The target was hydantoin racemase from Pseudomonadota.

Target sequence: MRIWYQLVSSETGMANFLRATQALCDGAALPGTKVEVRGTQQGALGDQFRLFWNYDVREIIDNALAIRQQGGYDAFVLANSLDPALVELREILDIPVVSFMEVCCFHACTMGERFGLVVPNEKMVPRYREIPIGYGLRDRLASVEYIEFSNIRGFDAVFTDTRAGDDCVEQILAASRKSIERGAEVVIPAGPSSTLLAQRGIFEVDGVPLLDCYRLLLKATEMVVAMKEMTGVHVSRKLLYQAPPEEYVRKVAEVRNIDALRSR

Starting minibinder sequence: MDVYDATEEEKDRLTDVGQAILRARREARAAGDDSTDAEIFQAVYEEAAEEAGEDSSEQSAKEFARKILSSPEGASYEMEQMARSALE

Predicted structure:
Amino acid sequence: MRIWYQLVSSETGMANFLRATQALCDGAALPGTKVEVRGTQQGALGDQFRLFWNYDVREIIDNALAIRQQGGYDAFVLANSLDPALVELREILDIPVVSFMEVCCFHACTMGERFGLVVPNEKMVPRYREIPIGYGLRDRLASVEYIEFSNIRGFDAVFTDTRAGDDCVEQILAASRKSIERGAEVVIPAGPSSTLLAQRGIFEVDGVPLLDCYRLLLKATEMVVAMKEMTGVHVSRKLLYQAPPEEYVRKVAEVRNIDALRSR
Amino acid sequence: MDVYDATEEEKDRLTDVGQAILRARREARAAGDDSTDAEIFQAVYEEAAEEAGEDSSEQSAKEFARKILSSPEGASYEMEQMARSALE
Repeated sequence: MRIWYQLVSSETGMANFLRATQALCDGAALPGTKVEVRGTQQGALGDQFRLFWNYDVREIIDNALAIRQQGGYDAFVLANSLDPALVELREILDIPVVSFMEVCCFHACTMGERFGLVVPNEKMVPRYREIPIGYGLRDRLASVEYIEFSNIRGFDAVFTDTRAGDDCVEQILAASRKSIERGAEVVIPAGPSSTLLAQRGIFEVDGVPLLDCYRLLLKATEMVVAMKEMTGVHVSRKLLYQAPPEEYVRKVAEVRNIDALRSR
Repeated sequence: MDVYDATEEEKDRLTDVGQAILRARREARAAGDDSTDAEIFQAVYEEAAEEAGEDSSEQSAKEFARKILSSPEGASYEMEQMARSALE
């Protein structure tokens, strides 16, 4: 199967993160699965503020629409821990759309009663809390904790500089211990933190699992594609993911100048 | 001065001092200490500069804060808050 694995991070600004994630996916993929880990041109810059996040979401939607037009992919993976455009893309894509936080949260519920999130900074805590609550998992969420990582070379340095990586791991583990004290039996390290931990072979702290989120997301995607091949279904089109009628899509695309939708 | 003009050794130094500043803020908050972010930034920077035999002046601390802020991808949200406080 062929998987488009979409990160929000800039392909140039977070190149080491993308390479590390690609390597984890290549090592975990089943024979015959090809995973293409991709970023964005300008993504993640200022994304702790919700205004700038909307521009990243737009680029992800544009990439997904281009992939839909091109064809040849068996799944589109939203590999960002904020699950950008999940509902929107499930409405319009005829291939499985699988997302980081949906997969990780529901999987964590099979591993323990309550899970914690470890997120990139304090500003993002409210937004990360909203995600599992929106999935109906309020009573399964123990806490949302944040790291205070700082490195003048940026976050991408953690993947190539041992000192930067060691400092970041220390911060992730400290935040994880706070969540454990607050009742977490599983910890979800959101975003690049999970890639770093997996690269370092760290999958638990104080006896509590730390999820390997990007490889879990890949394996969940392979499962969803396999089930679609067996059953012919992957999402319900009854209501939430009901697709817009093709004629309506063409009409709206013409008015809004959405090139990827105009020729369909 | 722009952080992108700094040597690798200078970047390590900026990182180490920045991390010490954030640690001191965490410790102050846990202790109920009412020190401001600017006071914590200045105190930690001065101590680190003195240990290294470097200029510990208020102007040197502000130059350090400006270096942090010159890299939109080079500092955490918390470190940027600390640096902005030091410039006020």

All structures and binding outcomes here were computed, and none was measured.

The first trial made Glu8Lys and Glu73Gln in the starting design, the initial template (the best design so far). Binder Glu8, in helix 1, formed a salt bridge and a backbone hydrogen bond with target Arg153, while Glu73, in a loop, grazed target Gly13, Leu45, Gly154 and Phe155. Predicted affinity fell sharply. The variant could not be placed reliably on the target. A lysine facing an arginine would replace attraction with repulsion, though this pair could not separate the edits.

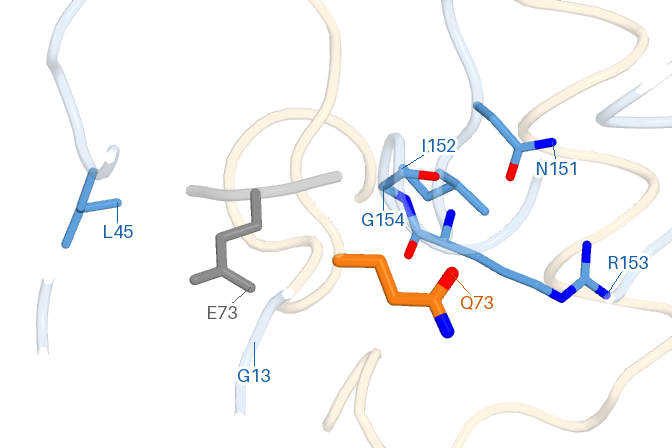
Glu73Gln overlaid on the template's pose near target Leu45, Arg153 and Gly154, with the old side chain gray, the new one orange and target residues blue. Throughout, dashed lines are the polar contacts of just the one model drawn; the text follows the consensus of the predictions, so the two can differ.

The second trial combined Glu8Gln with Arg26Ile. Binder Glu8 paired with target Arg153, and Arg26, farther along helix 1, lay against target Glu148 in a salt bridge. The result was a much poorer predicted binder, with no trustworthy pose. Neither replacement carries a charge, so losing either ion pair, or both, may have been responsible.

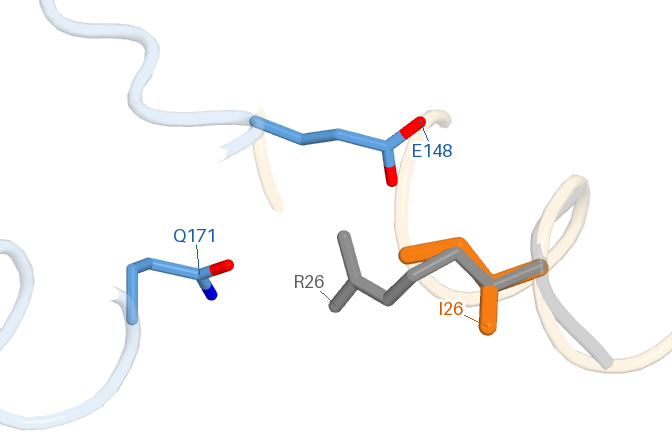
Arg26Ile overlaid on the template's pose, with target Glu148 and Gln171.

The third trial tested Glu8Arg alone, changing the binder's acidic partner for target Arg153. It was predicted to weaken binding greatly, and no convincing complex emerged. Arginine can donate hydrogen bonds, but here it would confront another positive group, which suggested that the negative charge mattered.

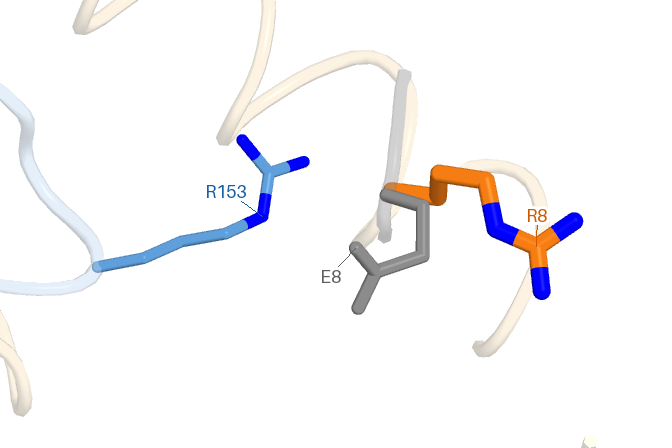
Glu8Arg overlaid on the template's pose beside target Arg153.

The fourth trial paired Glu73Lys with Met79Asp. Binder Glu73 had only glancing contacts around target Leu45 and Gly154, and Met79, in helix 4, rested on target Ser150. Predicted affinity dropped steeply, leaving the pose uncertain. Lysine may have been repelled by nearby target Arg153, or aspartate may have been costly to bury where methionine had packed.

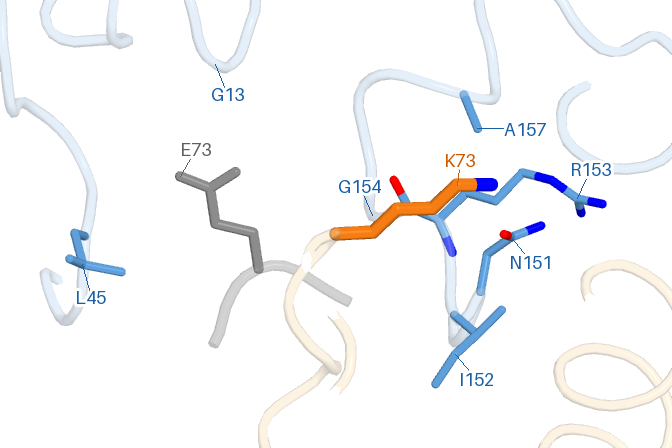
Glu73Lys overlaid on the template's pose near target Leu45, Ile152 and Arg153.

The fifth trial made Arg25Glu in helix 1, where the binder's arginine formed a salt bridge with target Glu148. This was a far poorer predicted binder and had no dependable pose. The reversal probably set acid against acid, mirroring the problem at binder position 8.

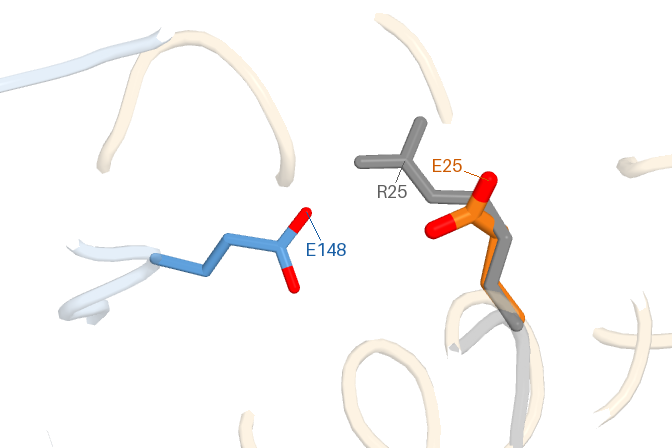
Arg25Glu overlaid on the template's pose beside target Glu148.

The sixth trial brought together Leu22Tyr and Tyr77Ile. Binder Leu22, in helix 1, brushed target Glu148 and Ser150, while Tyr77, in helix 4, packed against target Phe49, Asn121 and Lys123. Predicted affinity was essentially unchanged, and the template stayed. Tyr22 lay along target Glu148, Phe149 and Ser150, and Ile77 kept the Phe49 contact and added a backbone hydrogen bond to target Gln48. The binder shifted, pulling its Val3, Lys11 and Leu14 off target Ile152, so gains and losses may have balanced.

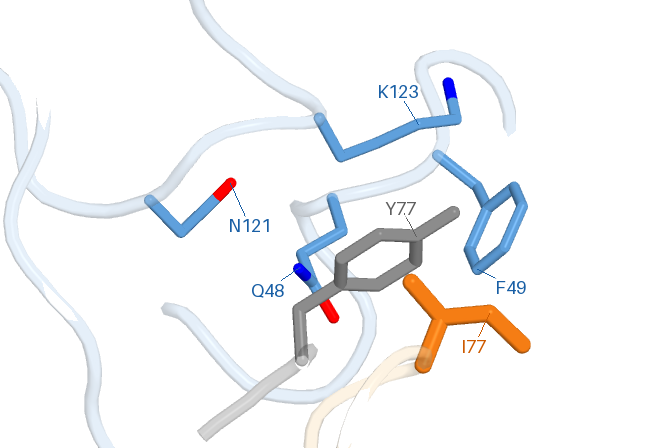
Tyr77Ile with target Gln48, Phe49, Asn121 and Lys123.

The seventh trial made Glu8Lys by itself, again at the binder residue paired with target Arg153. Predicted affinity fell a long way, and no credible pose was found. This edit was therefore enough to explain the first trial's loss, probably through charge repulsion, leaving the effect of Glu73Gln unknown.

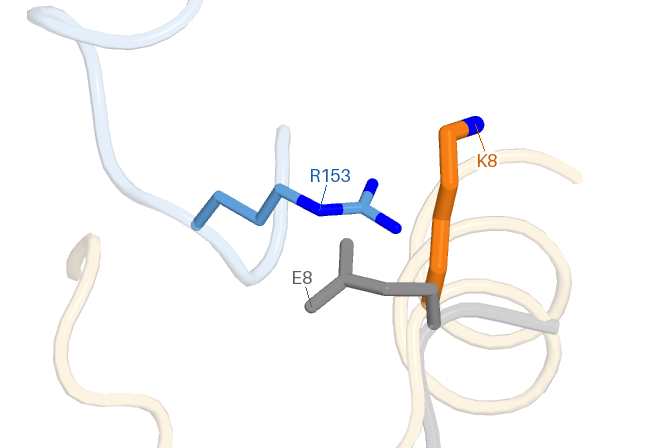
Glu8Lys overlaid on the template's pose beside target Arg153.

The eighth trial isolated Leu22Tyr, replacing the binder leucine that skimmed target Glu148 and Ser150. The edit was predicted to weaken binding. The ring again packed along target residues 148 to 150, and the binder again shifted, giving up the same packing on target Ile152. The extra bulk may have forced a less favorable seating, for which Tyr77Ile apparently compensated in the sixth trial.

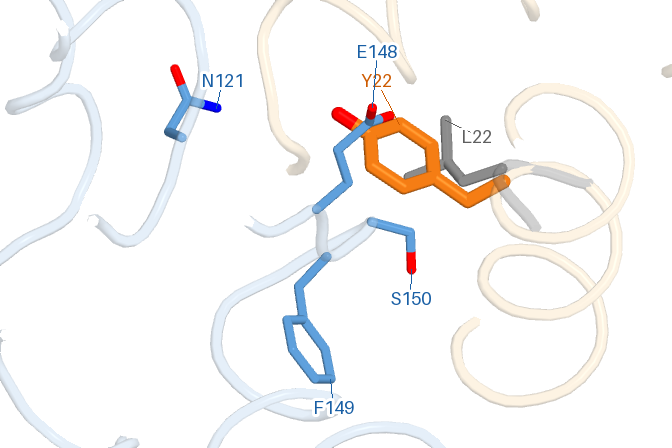
Leu22Tyr with target Glu148, Phe149 and Ser150, the old binder overlaid on the new pose.

The ninth trial introduced Ala75Pro in the loop before helix 4, where the binder's alanine scarcely reached target Asn151. Predicted affinity rose, and the variant became the template. Pro75 made a backbone hydrogen bond to target Gln48, and in a shifted pose binder Thr15 and Gln19 gained hydrogen bonds to target Ser150. Binder Val3 and Lys11 left target Ile152, so that packing was evidently dispensable, and Glu8 lost its backbone bond to target Arg153. Proline restricts the backbone and may have held the loop in a suitable shape.

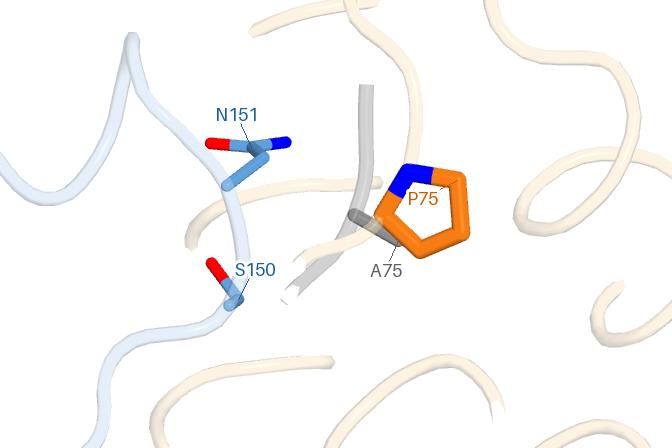
Ala75Pro with target Ser150 and Asn151, the old binder overlaid on the new pose.

The tenth trial added Leu22Phe and Glu80Lys to this template. Binder Leu22 now packed on target Phe149 and Ser150, while Glu80, in helix 4, lightly touched target Gln48 and Phe49. The pair was predicted to weaken binding severely. Phe22 extended its packing to target Glu148, but binder Arg26 lost its salt bridge there, and Lys80 found no lasting partner. The ring may have crowded out the arginine, although the lysine could share the blame.

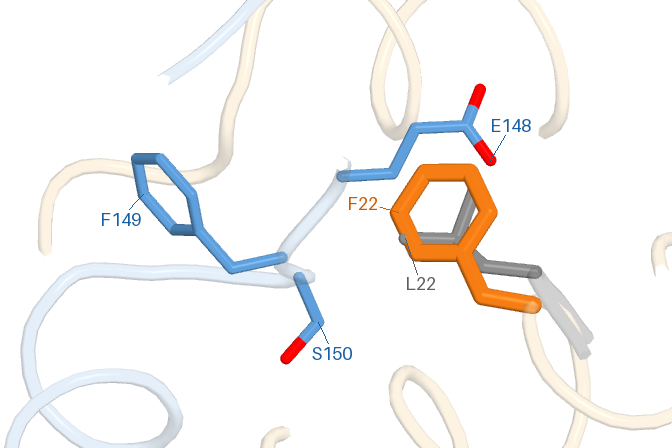
Leu22Phe with target Glu148, Phe149 and Ser150.

The eleventh trial made Glu78Asn and Glu80Met in helix 4. Binder Glu78 packed on target Asn121 and Glu148 and hydrogen-bonded to the backbone of target Glu122, with its charge close to both glutamates; Glu80 grazed target Gln48 and Phe49. The variant was a better predicted binder, and both edits were carried forward. Asn78 hydrogen-bonded to target Glu148, and Met80 packed on target Phe49. Removing repulsion from an acidic patch and giving an aromatic ring a nonpolar neighbor were both plausible causes, but neither edit was tested alone.

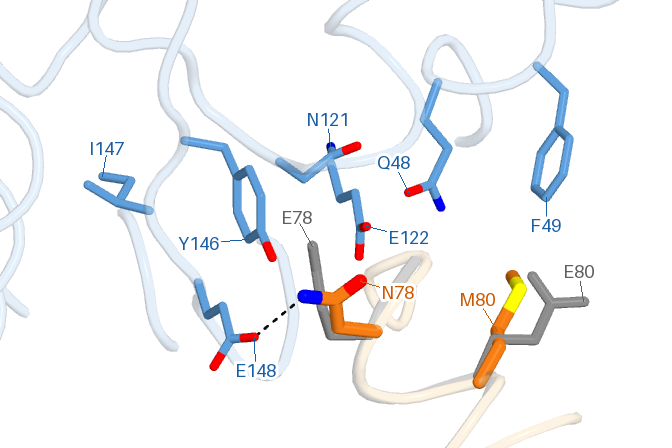
Glu78Asn and Glu80Met with target Phe49, Glu122 and Glu148.

The twelfth trial changed the binder's loop with Gly74Leu and Ser76Asn. Gly74 shared a backbone hydrogen bond with target Ile152, while Ser76 packed on target Phe149 and hydrogen-bonded to the backbones of Phe149 and Ser150. Predicted affinity increased, making this the new template. Leu74 packed against target Leu45, and Asn76 preserved the serine's bonds while also packing on target Ser150 and Asn151. Together, the added nonpolar contact and fuller fit seemed to outweigh the backbone bonds that binder positions 73 and 74 lost with target Ile152.

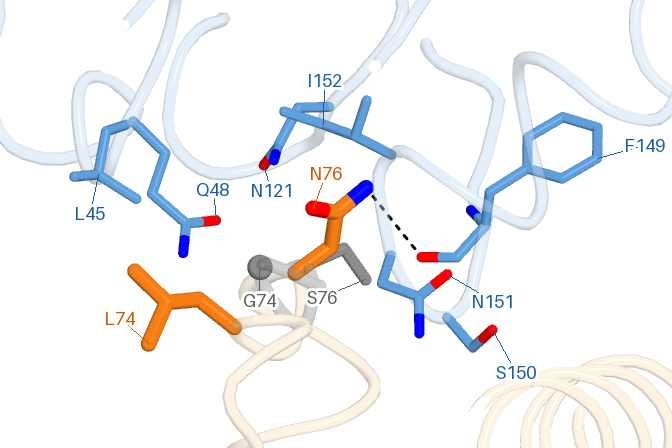
Gly74Leu and Ser76Asn with target Leu45, Phe149, Ser150 and Asn151.

The thirteenth trial tried Arg13Leu in helix 1 and Glu63Asp in helix 3, where neither binder residue had a stable target contact. Predicted affinity held about level, and the edits were not kept. The replacements also stayed clear of the target, which probably explained the indifference.

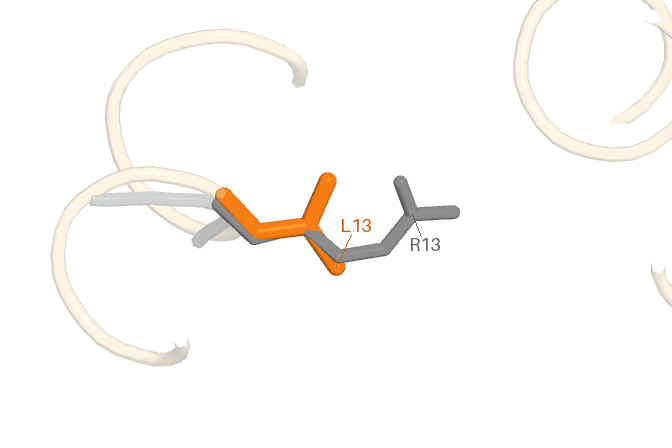
Arg13Leu, with no target residue close enough to draw.

The fourteenth trial made Ser56Pro in a binder loop and Glu88Arg at the chain's end, both at positions without persistent target contacts. The variant was neither a better nor a poorer predicted binder, so the template remained. The new residues engaged nothing on the target, suggesting that a proline or charge reversal mattered little away from the interface.

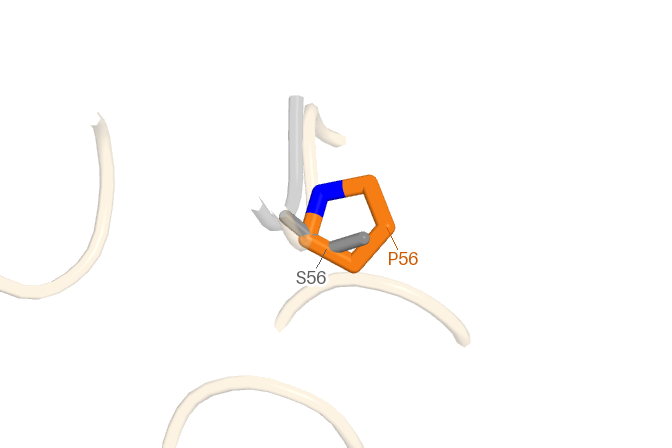
Ser56Pro, with no target residue near enough to show.

The fifteenth trial lengthened a binder side chain with Asn76Gln. The asparagine packed along target residues 149 to 151 and bonded to the backbones of Phe149 and Ser150. Predicted binding hardly moved, and asparagine was retained. Gln76 kept the packing and the Ser150 bond but exchanged the Phe149 hydrogen bond for one to target Asn121, apparently an even trade.

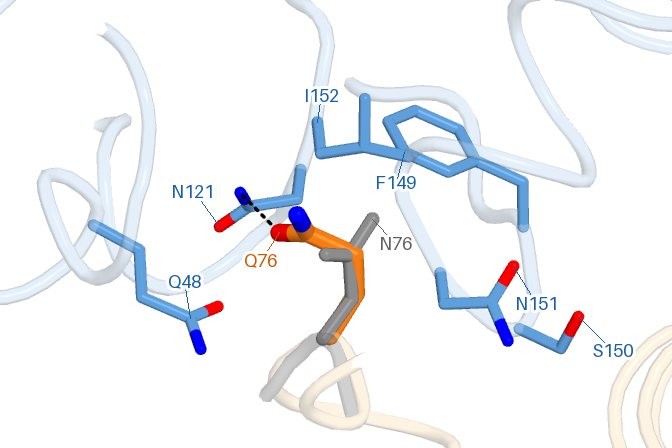
Asn76Gln with target Asn121, Phe149, Ser150 and Asn151.

The best design overall came from the twelfth trial and carried Gly74Leu, Ala75Pro, Ser76Asn, Glu78Asn and Glu80Met. It was a far better predicted binder than the start, with a confidently modelled interface.

Final sequence: MDVYDATEEEKDRLTDVGQAILRARREARAAGDDSTDAEIFQAVYEEAAEEAGEDSSEQSAKEFARKILSSPELPNYNMMQMARSALE

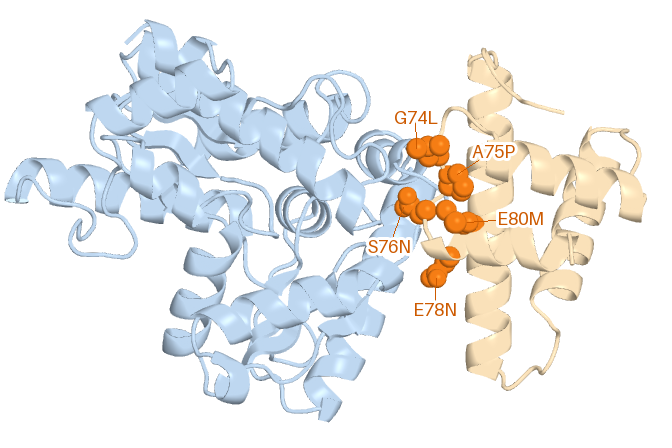
The whole final complex, with the target pale blue, the binder pale orange and side chains that differ from the start as orange spheres.

The predictions favored a binder that gripped target residues 148 to 153 with helix 1 and the stretch running into helix 4. Helix 1 needed complementary charges: an acid at position 8, alongside Asp12, facing target Arg153, and arginine at 25, alongside Arg26, facing target Glu148. Between them, binder Thr15 and Gln19 supplied hydrogen bonds around target Ser150, and leucine suited position 22.

In the second stretch, the predictions favored proline at binder position 75, a neutral amide at 76 and, with credit shared within paired edits, an uncharged polar residue at 78 and nonpolar side chains at 74 and 80 against target Leu45 and Phe49. They argued against reversing the charge at binder positions 8 or 25 and, less firmly, against aromatic bulk at 22 or combining lysine at 73 with aspartate at 79.